# Mutating a minibinder against a plant leucine-rich repeat protein

The target is a leucine-rich repeat-containing N-terminal plant-type domain-containing protein from Mesangiospermae.

Target sequence: MRKHHKKLVLALLSLVAVVFSATDPNDFAILQAFRGGLENPELLEWPANDDDPCGQSWKHVFCSGLRVAQIQVQNMSLKGVLPQNLNQLTKLQRLGLQKNQFTGALPSLSGLSELQSVYLDANQFD

Starting binder sequence: MPPELEIYLRDDGYHVVRVRLPGGPQFFVGFKRRERAERLARDFRRAIEAYEAGEISDDELREEVEEVIKRRVNAS

This is the structural model for those sequences.
């Protein structure tokens, strides 16, 4: 998140102030928990020092505005457990987890009213 | 849209159960063992039949589908 972007936009004398480009901080925290549960998080290629998943640097993450709308990590050999608060990504539409080595309990998906597709196959959930 | 239920064998040997809920959301759940997929499909069938009989609402169908998935995926 860069404060000087607000100053630059205002200096352009445009009629409309630019909306913040930073991802919702709760969604960011959930993605950090997602990364933190993995044994091999480097395979995600998510930057270590960036707090804006809806920017262009977080591969496999797709957003609607500033909210995380899709996580598509299929077939990436990921290992680990999913965060149990994953359903706090309340704008999530698609969740592609298939063909990995996820373990542990599948988290609740309740409350995800915009969810369209969830792919869970070819993992080791128990 | 009416609910849909499908079970199929995918090229990688997994038996996949697909359920599509009223309103469009769909879930794909795969198992290496056919018996696990068939058990999940039977649970989904029961929920869909209750929904089609008017015994449960759209929201109740979704809650049951999610609960059944958790139960069958998290079973050891």
């Amino acid at each position: 998140m860069r404060k000087h972007h607000k100053k630059l936009v205002l200096a352009l004398l445009s009629l409309v102030a630019v909306v913040f480009s930073a991802t919702d901080p709760n969604d960011f925290a959930i993605l950090q928990a997602f990364r933190g549960g993995l044994e091999n998080p480097e395979l995600l290629e998510w930057p270590a020092n960036d707090d804006d998943p809806c920017g262009q640097s977080w591969k496999h993450v797709f957003c609607s505005g500033l909210r995380v709308a899709q996580i598509q990590v299929q077939n990436m050999s990921l290992k680990g457990v999913l965060p149990q608060n994953l359903n706090q990504l309340t704008k999530l539409q698609r969740l592609g987890l298939q063909k990995n080595q996820f373990t542990g309990a599948l988290p609740s998906l309740s409350g995800l009213s915009e969810l369209q597709s969830v792919y869970l196959d070819a993992n080791q959930f128990d | 849209m009416p609910p849909e239920l499908e079970i199929y064998l995918r090229d990688d040997g997994y038996h996949v159960v697909r359920v599509r809920l009223p309103g469009g959301p769909q879930f794909f759940v795969g198992f290496k063992r056919r018996e696990r997929a068939e058990r999940l499909a039977r649970d989904f069938r029961r929920a869909i039949e209750a929904y089609e009989a008017g015994e449960i609402s759209d929201d109740e169908l979704r809650e049951e589908v999610e609960e059944v998935i958790k139960r069958r995926v998290n079973a050891s």

All structures and outcomes here come from computed predictions, and no affinity has been measured.

## Design 1

The binder takes three mutations: Tyr14 to Met, Gly24 to Tyr and Phe28 to Tyr. Tyr14 rests on target Ala122, Gly24 grazes target Gln116, and Phe28 lies against target Tyr119 while pairing its backbone with target Val118 and Leu120.

Predicted affinity is far lower than for the starting design, which remains the running best. No reliable complex emerges, and the loss cannot be assigned to any one mutation.

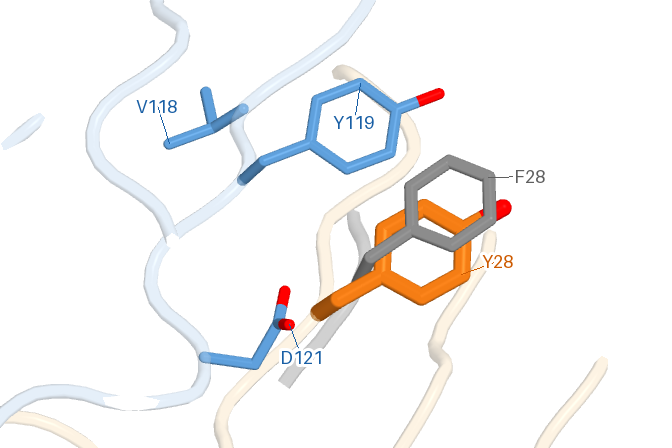
Phe28 to Tyr near target Val118, Tyr119 and Asp121, with the old side chain gray, the new one orange and target residues blue. Only one of the repeated predictions is pictured each time, with dashes for its possible hydrogen bonds; the discussion ignores those that don't recur across predictions.

## Design 2

The mutation is Gly30 to Lys, in the binder's third strand, where the glycine lightly touches target Asp121 and Ala122.

This design is predicted to bind far worse, and its placement is uncertain. Although lysine could complement the aspartate's charge, there is probably too little room for it.

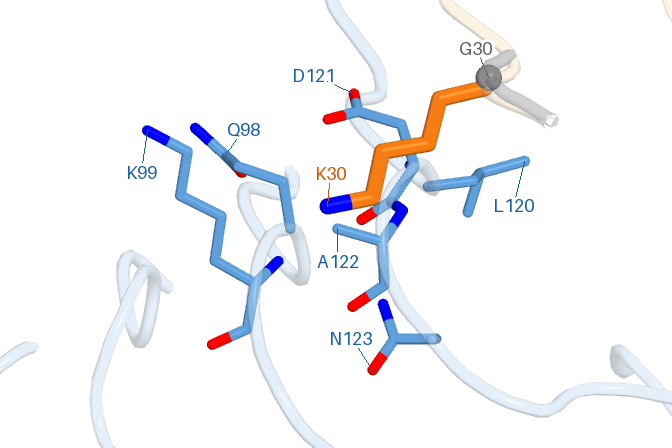
Gly30 to Lys, overlaid on the earlier design's pose, near target Lys99, Asp121, Ala122 and Asn123.

## Design 3

In the binder's second helix, Glu66 to Asp shortens a side chain that only brushes target Leu109 and Ser110.

The mutation is predicted to be neutral and is not kept. Aspartate has the same charge and the same faint contacts, so neither acid appears to contribute much.

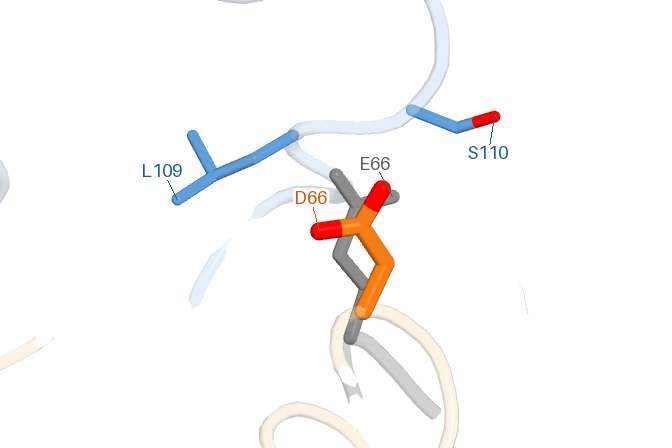
Glu66 to Asp beside target Leu109 and Ser110.

## Design 4

Ile69 to Met replaces a branched side chain with a flexible one on the same binder helix. The isoleucine just reaches target Leu106 and Leu120.

Predicted affinity is about the same, and Ile69 stays. Methionine settles against target Leu120, but the closer contact brings no evident gain.

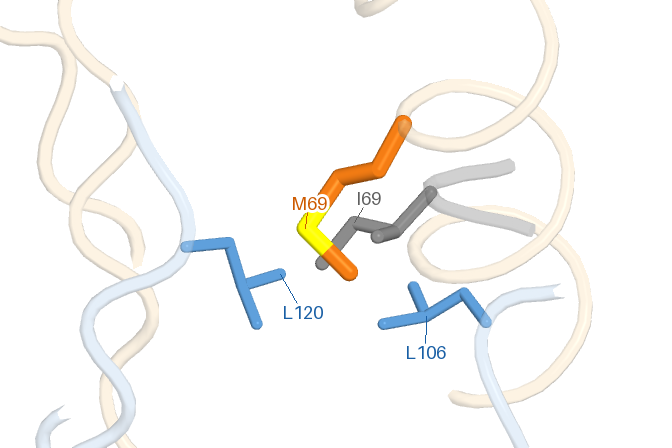
Ile69 to Met beside target Leu106 and Leu120.

## Design 5

This design combines Phe27 to Gln, Phe28 to Val and Asn74 to Asp. Binder Phe27 covers target Leu115 and Val118, and Phe28 lies against target Tyr119. Asn74 touches target Ala105 and Asp126 and hydrogen-bonds to the backbone of target Leu106.

It comes out behind the running best in the prediction, with no dependable binding mode. Losing aromatic surface or placing an acid near target Asp126 could each be responsible.

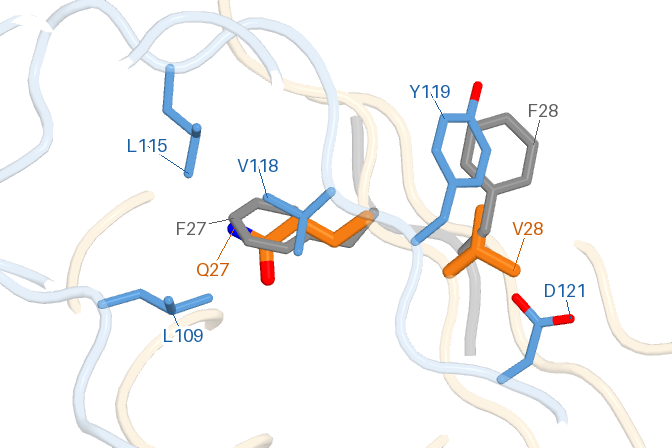
Phe27 to Gln and Phe28 to Val near target Leu115, Val118 and Tyr119.

## Design 6

Phe27 to Leu is made alone, changing the binder side chain that meets target Leu115 and Val118.

The predicted effect is negative, and the complex becomes uncertain. Leucine is also hydrophobic, which suggests that this patch needs the size or flat shape of the ring.

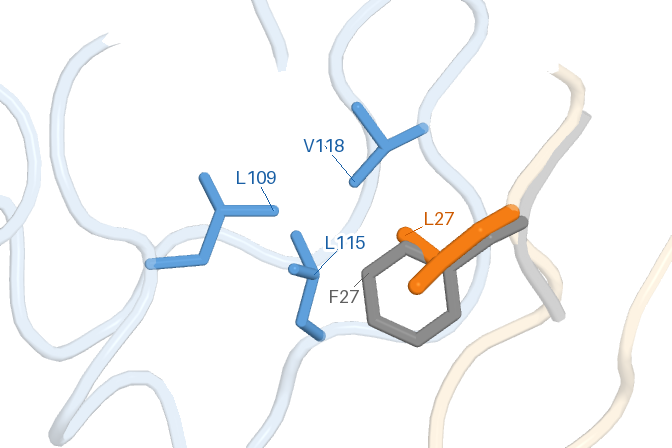
Phe27 to Leu near target Leu109, Leu115 and Val118.

## Design 7

Lys70 to Gln removes a charge from the binder's second helix, at a residue with no persistent target contact.

The design comes out level with the running best in the prediction and is set aside. Glutamine touches target Leu106 and hydrogen-bonds to the backbone of target Leu106 and Pro107. Such bonds may only replace those the groups would make with water.

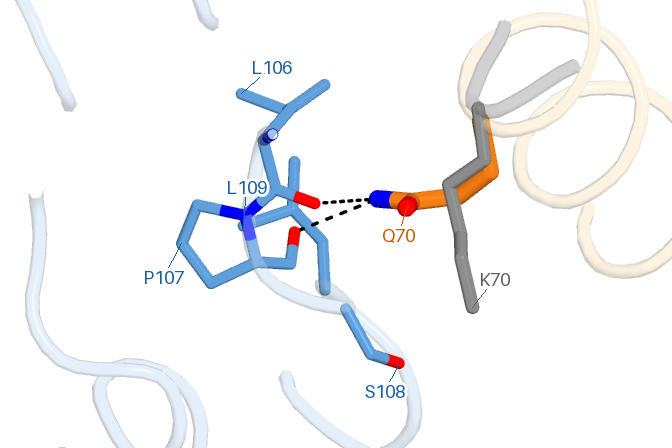
Lys70 to Gln beside target Leu106, Pro107, Ser108 and Leu109.

## Design 8

In the binder's first strand, Arg10 to Leu replaces a residue that forms a salt bridge with target Asp121.

The mutation is predicted to be deleterious, leaving no well-defined complex. Leucine cannot pair with a carboxylate, so the lost salt bridge is the likely cause.

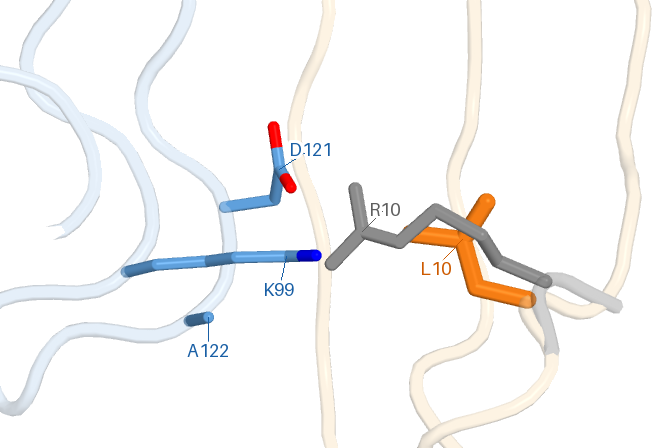
Arg10 to Leu near target Lys99, Asp121 and Ala122.

## Design 9

Ile69 to Phe puts an aromatic ring where the binder lightly contacts target Leu106 and Leu120.

Predicted affinity is lower, and the binder cannot be placed reliably. Since flexible methionine is tolerated, the rigid bulk of the ring may be the problem. The starting design is still the running best.

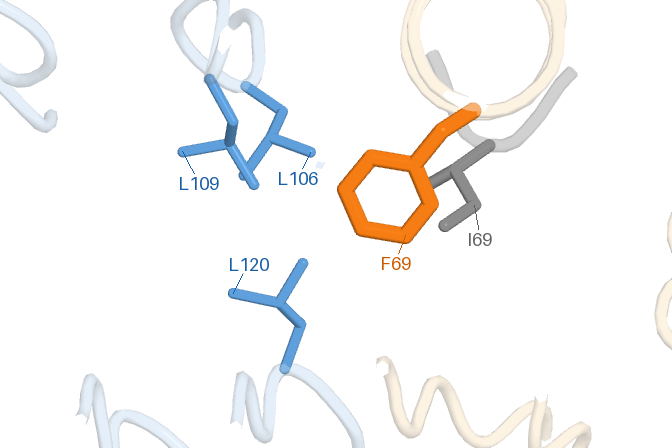
Ile69 to Phe near target Leu106, Leu109 and Leu120.

## Design 10

Glu66 to Lys reverses the charge of the binder residue that brushes target Leu109 and Ser110.

This design is predicted to bind better and becomes the running best. Lys66 lies along target Leu109 and hydrogen-bonds to the backbone of target Leu112, a plausible fit for a long nonpolar stem with a charged donor at its tip. Nearby, binder Glu63 gains hydrogen bonds to target Ser110 and the Gly111 backbone, and binder Lys70 meets target Ser108.

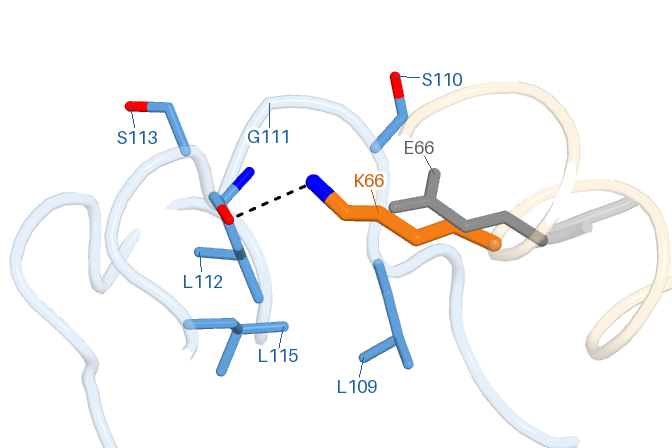
Glu66 to Lys beside the target loop containing Leu109, Ser110, Gly111 and Leu112.

## Design 11

Gln26 to Glu adds a negative charge to the binder's third strand, where the residue makes main-chain hydrogen bonds with target Gln116 and Val118.

The predicted effect is positive, and Glu26 joins Lys66 in the running best. The main-chain bonds are unchanged, so the contacts do not explain the gain.

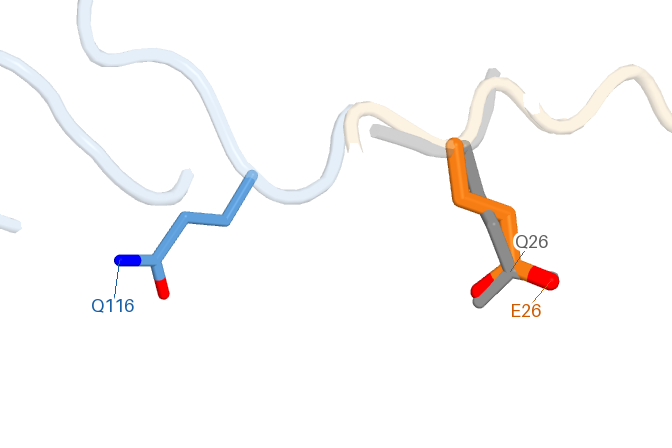
Gln26 to Glu beside target Gln116.

## Design 12

The mutations are Phe28 to Tyr, Arg62 to Leu and Lys66 to Ala. Binder Phe28 pairs with the target strand and touches its Tyr119, Arg62 now has no lasting target contact, and Lys66 engages target Leu109 and Leu112.

The design comes out far behind in the prediction, without a credible binding mode. Alanine cannot reproduce the lysine's contacts, which probably matters. Tyr28 also appears in Design 1, but its own effect is isolated in neither case.

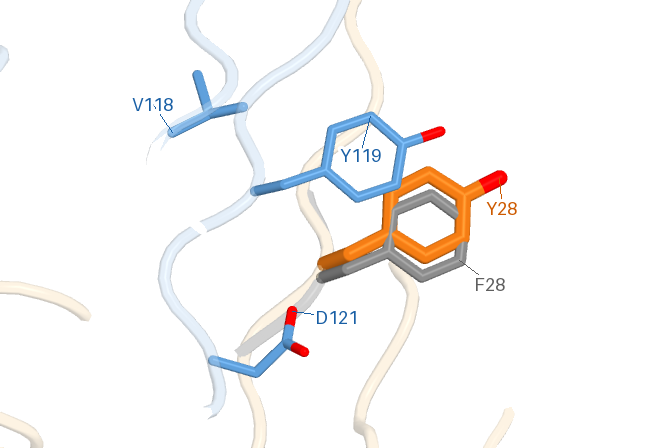
Phe28 to Tyr near target Val118, Tyr119 and Asp121.

## Design 13

Glu26 to Gln restores the original residue, alongside Arg62 to Lys and Lys70 to Tyr. Binder Glu26 pairs through its backbone with target Gln116 and Val118, Arg62 has no regular partner, and Lys70 touches target Ser108.

Predicted affinity is higher, and all three mutations enter the running best. Gln26 keeps the backbone pairing, Lys62 has no stable contact, and Tyr70 spreads over target Pro107 and Ser108. Aromatic rings often pack well against proline, making the tyrosine a plausible contributor, although the credit belongs to the combination.

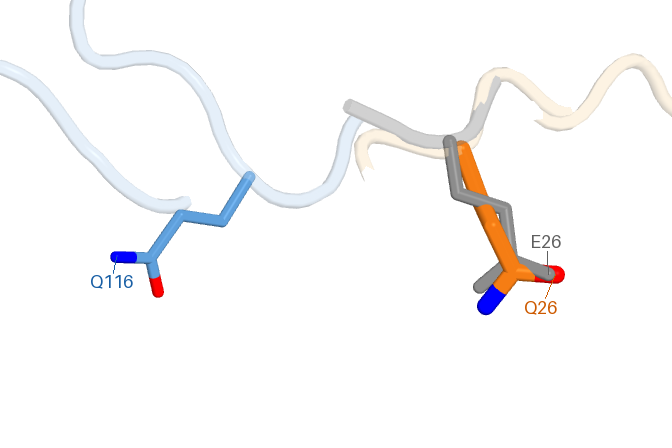
Glu26 to Gln beside target Gln116.

## Design 14

Ile69 to Val trims a carbon from the binder residue that just reaches target Leu106 and Leu120.

The mutation is predicted to be beneficial and is carried forward. Valine makes the same light contacts, so they offer no explanation. With methionine neutral and phenylalanine deleterious in the earlier predictions, a compact residue may let the helix sit more comfortably.

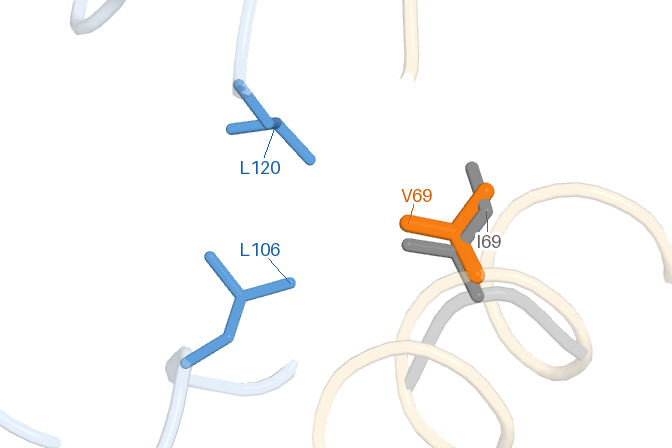
Ile69 to Val beside target Leu106 and Leu120.

## Design 15

Gly24 to Ala adds a methyl group early in the binder's third strand, in marginal contact with target Gln116.

The design is predicted to bind worse, so Gly24 stays. The contact remains marginal and does not account for the loss. The backbone here may need a conformation that glycine adopts more easily.

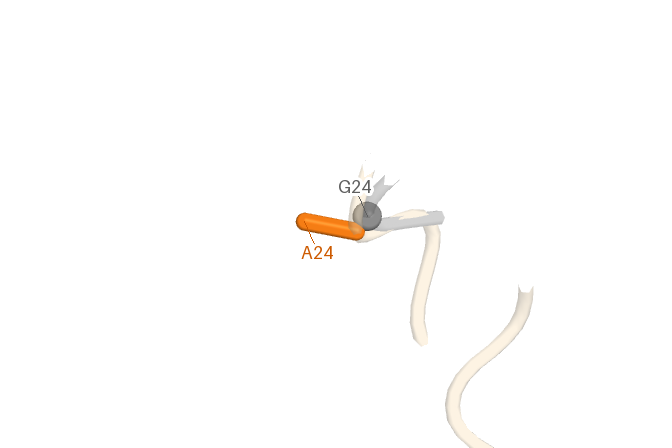
Gly24 to Ala, with no target residue near enough to be drawn.

## Design 16

Tyr70 to Pro replaces a binder ring that now covers target Leu106, Pro107 and Ser108.

Predicted affinity is lower, and Tyr70 is retained. Proline touches target Leu106 and Leu109 instead. Binder Glu63 loses its hydrogen bonds to target Ser110 and Gly111, while Lys62 gains bonds to the backbone of target Ser113 and Leu115. Proline lacks the amide hydrogen that a helix uses, so distortion probably adds to the cost of losing the aromatic ring.

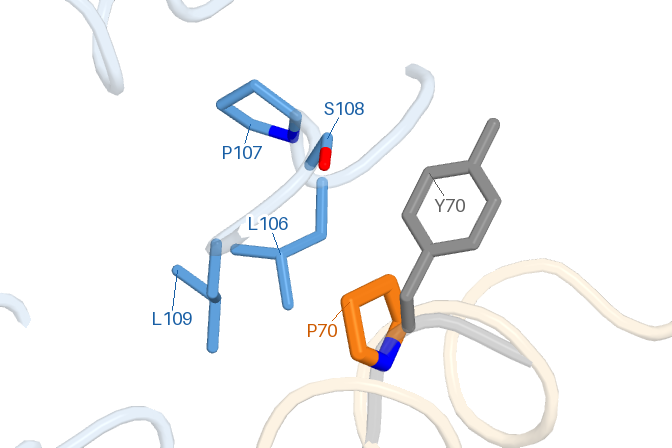
Tyr70 to Pro beside target Leu106, Pro107, Ser108 and Leu109.

## Design 17

Lys66 to Met substitutes an uncharged chain of similar length. The binder's lysine lies on target Leu109 and hydrogen-bonds to the target Leu112 backbone.

The predicted effect is negative, and Lys66 stays. Methionine contacts target Leu109 and Ser110 but loses the hydrogen bond. Binder Lys62 gains bonds to the backbone of target Ser113 and Leu115, and Glu63 presses against target Ser110, yet these apparently do not make up for the missing charged tip.

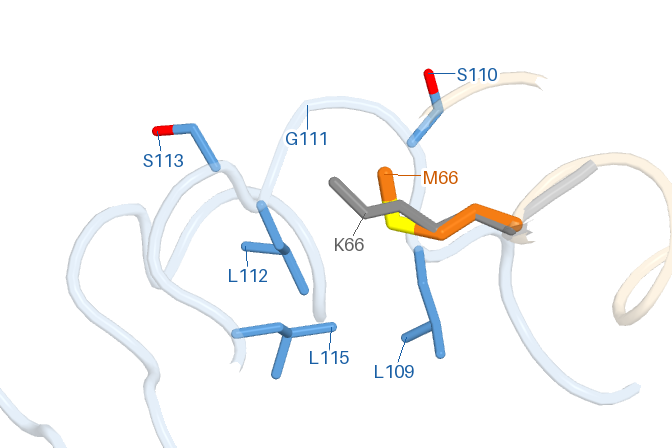
Lys66 to Met beside target Leu109, Ser110 and Leu112.

## Design 18

Arg10 to Lys changes the basic group in the binder's first strand. The arginine lies against target Asp121 and forms a salt bridge with it.

This design comes out ahead in the prediction and becomes the running best. Lysine keeps the salt bridge, though it sits near the like charge of target Lys99, and binder Phe27 loses contact with target Leu115. Set beside the leucine result, this suggests that positive charge matters, but the contacts do not show why lysine is preferred.

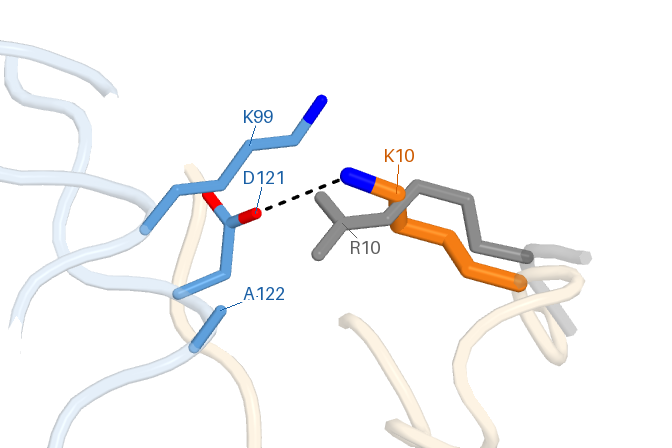
Arg10 to Lys near target Lys99, Asp121 and Ala122.

## Design 19

Lys66 to Gln puts a neutral amide in place of the binder amine that bonds to the target Leu112 backbone, on a side chain resting against target Leu109.

Predicted affinity is far lower, and the mutation is dropped. Glutamine preserves both contacts, while its surroundings shift. Binder Glu63 loses its bond to target Ser110, binder Phe27 replaces Pro25 against target Leu115, and binder Lys62 bonds to the backbone of target Ser113 and Leu115. Taken with the other substitutions here, this points to positive charge as lysine's advantage, although the size of the drop is unexplained.

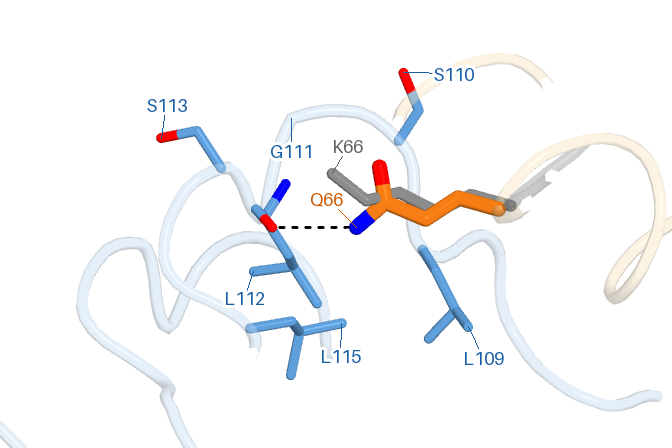
Lys66 to Gln beside target Leu109, Ser110 and Leu112.

## What the predictions favor

The best overall is Design 18, which is predicted to bind far better than the start and has a confidently modelled interface. It carries Arg10 to Lys, Arg62 to Lys, Glu66 to Lys, Ile69 to Val and Lys70 to Tyr.

Final binder sequence: MPPELEIYLKDDGYHVVRVRLPGGPQFFVGFKRRERAERLARDFRRAIEAYEAGEISDDELKEEVKEVVYRRVNAS

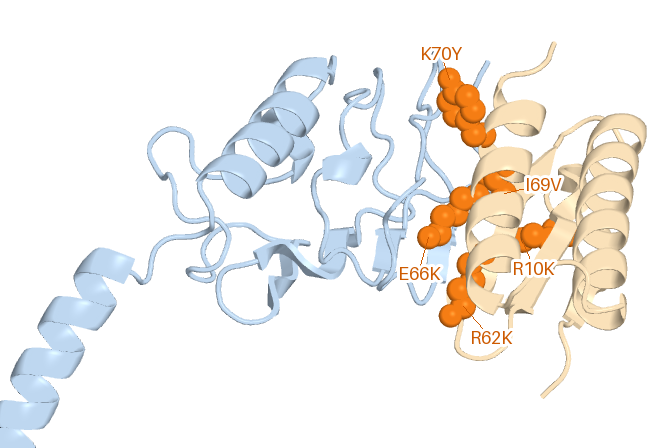
The final complex, with the target pale blue, the binder pale orange and side chains that differ from the start as orange spheres.

The predictions favor a binder that pairs its third strand with target Gln116, Val118 and Leu120 through the backbone of binder positions 26 and 28. Position 26 accepts glutamine or glutamate, and position 27 prefers phenylalanine to leucine over target Val118. Phe28 meets target Tyr119, though it is never mutated alone. Beside this strand, target Asp121 calls for a positive charge at binder position 10, preferably lysine.

The binder's second helix covers the target loop from Ala105 to Leu112. Here the predictions favor lysine at binder position 66, compact valine at 69 and probably an aromatic ring at 70. Binder Glu63 and Asn74 supply hydrogen bonds to the loop, and Val73 rests on target Leu106 and Phe125.

The changes to avoid, according to these predictions, are replacing the binder's glycines at 24 and 30, removing the positive charge at 10 or 66, and placing a bulky ring at 69 or proline at 70.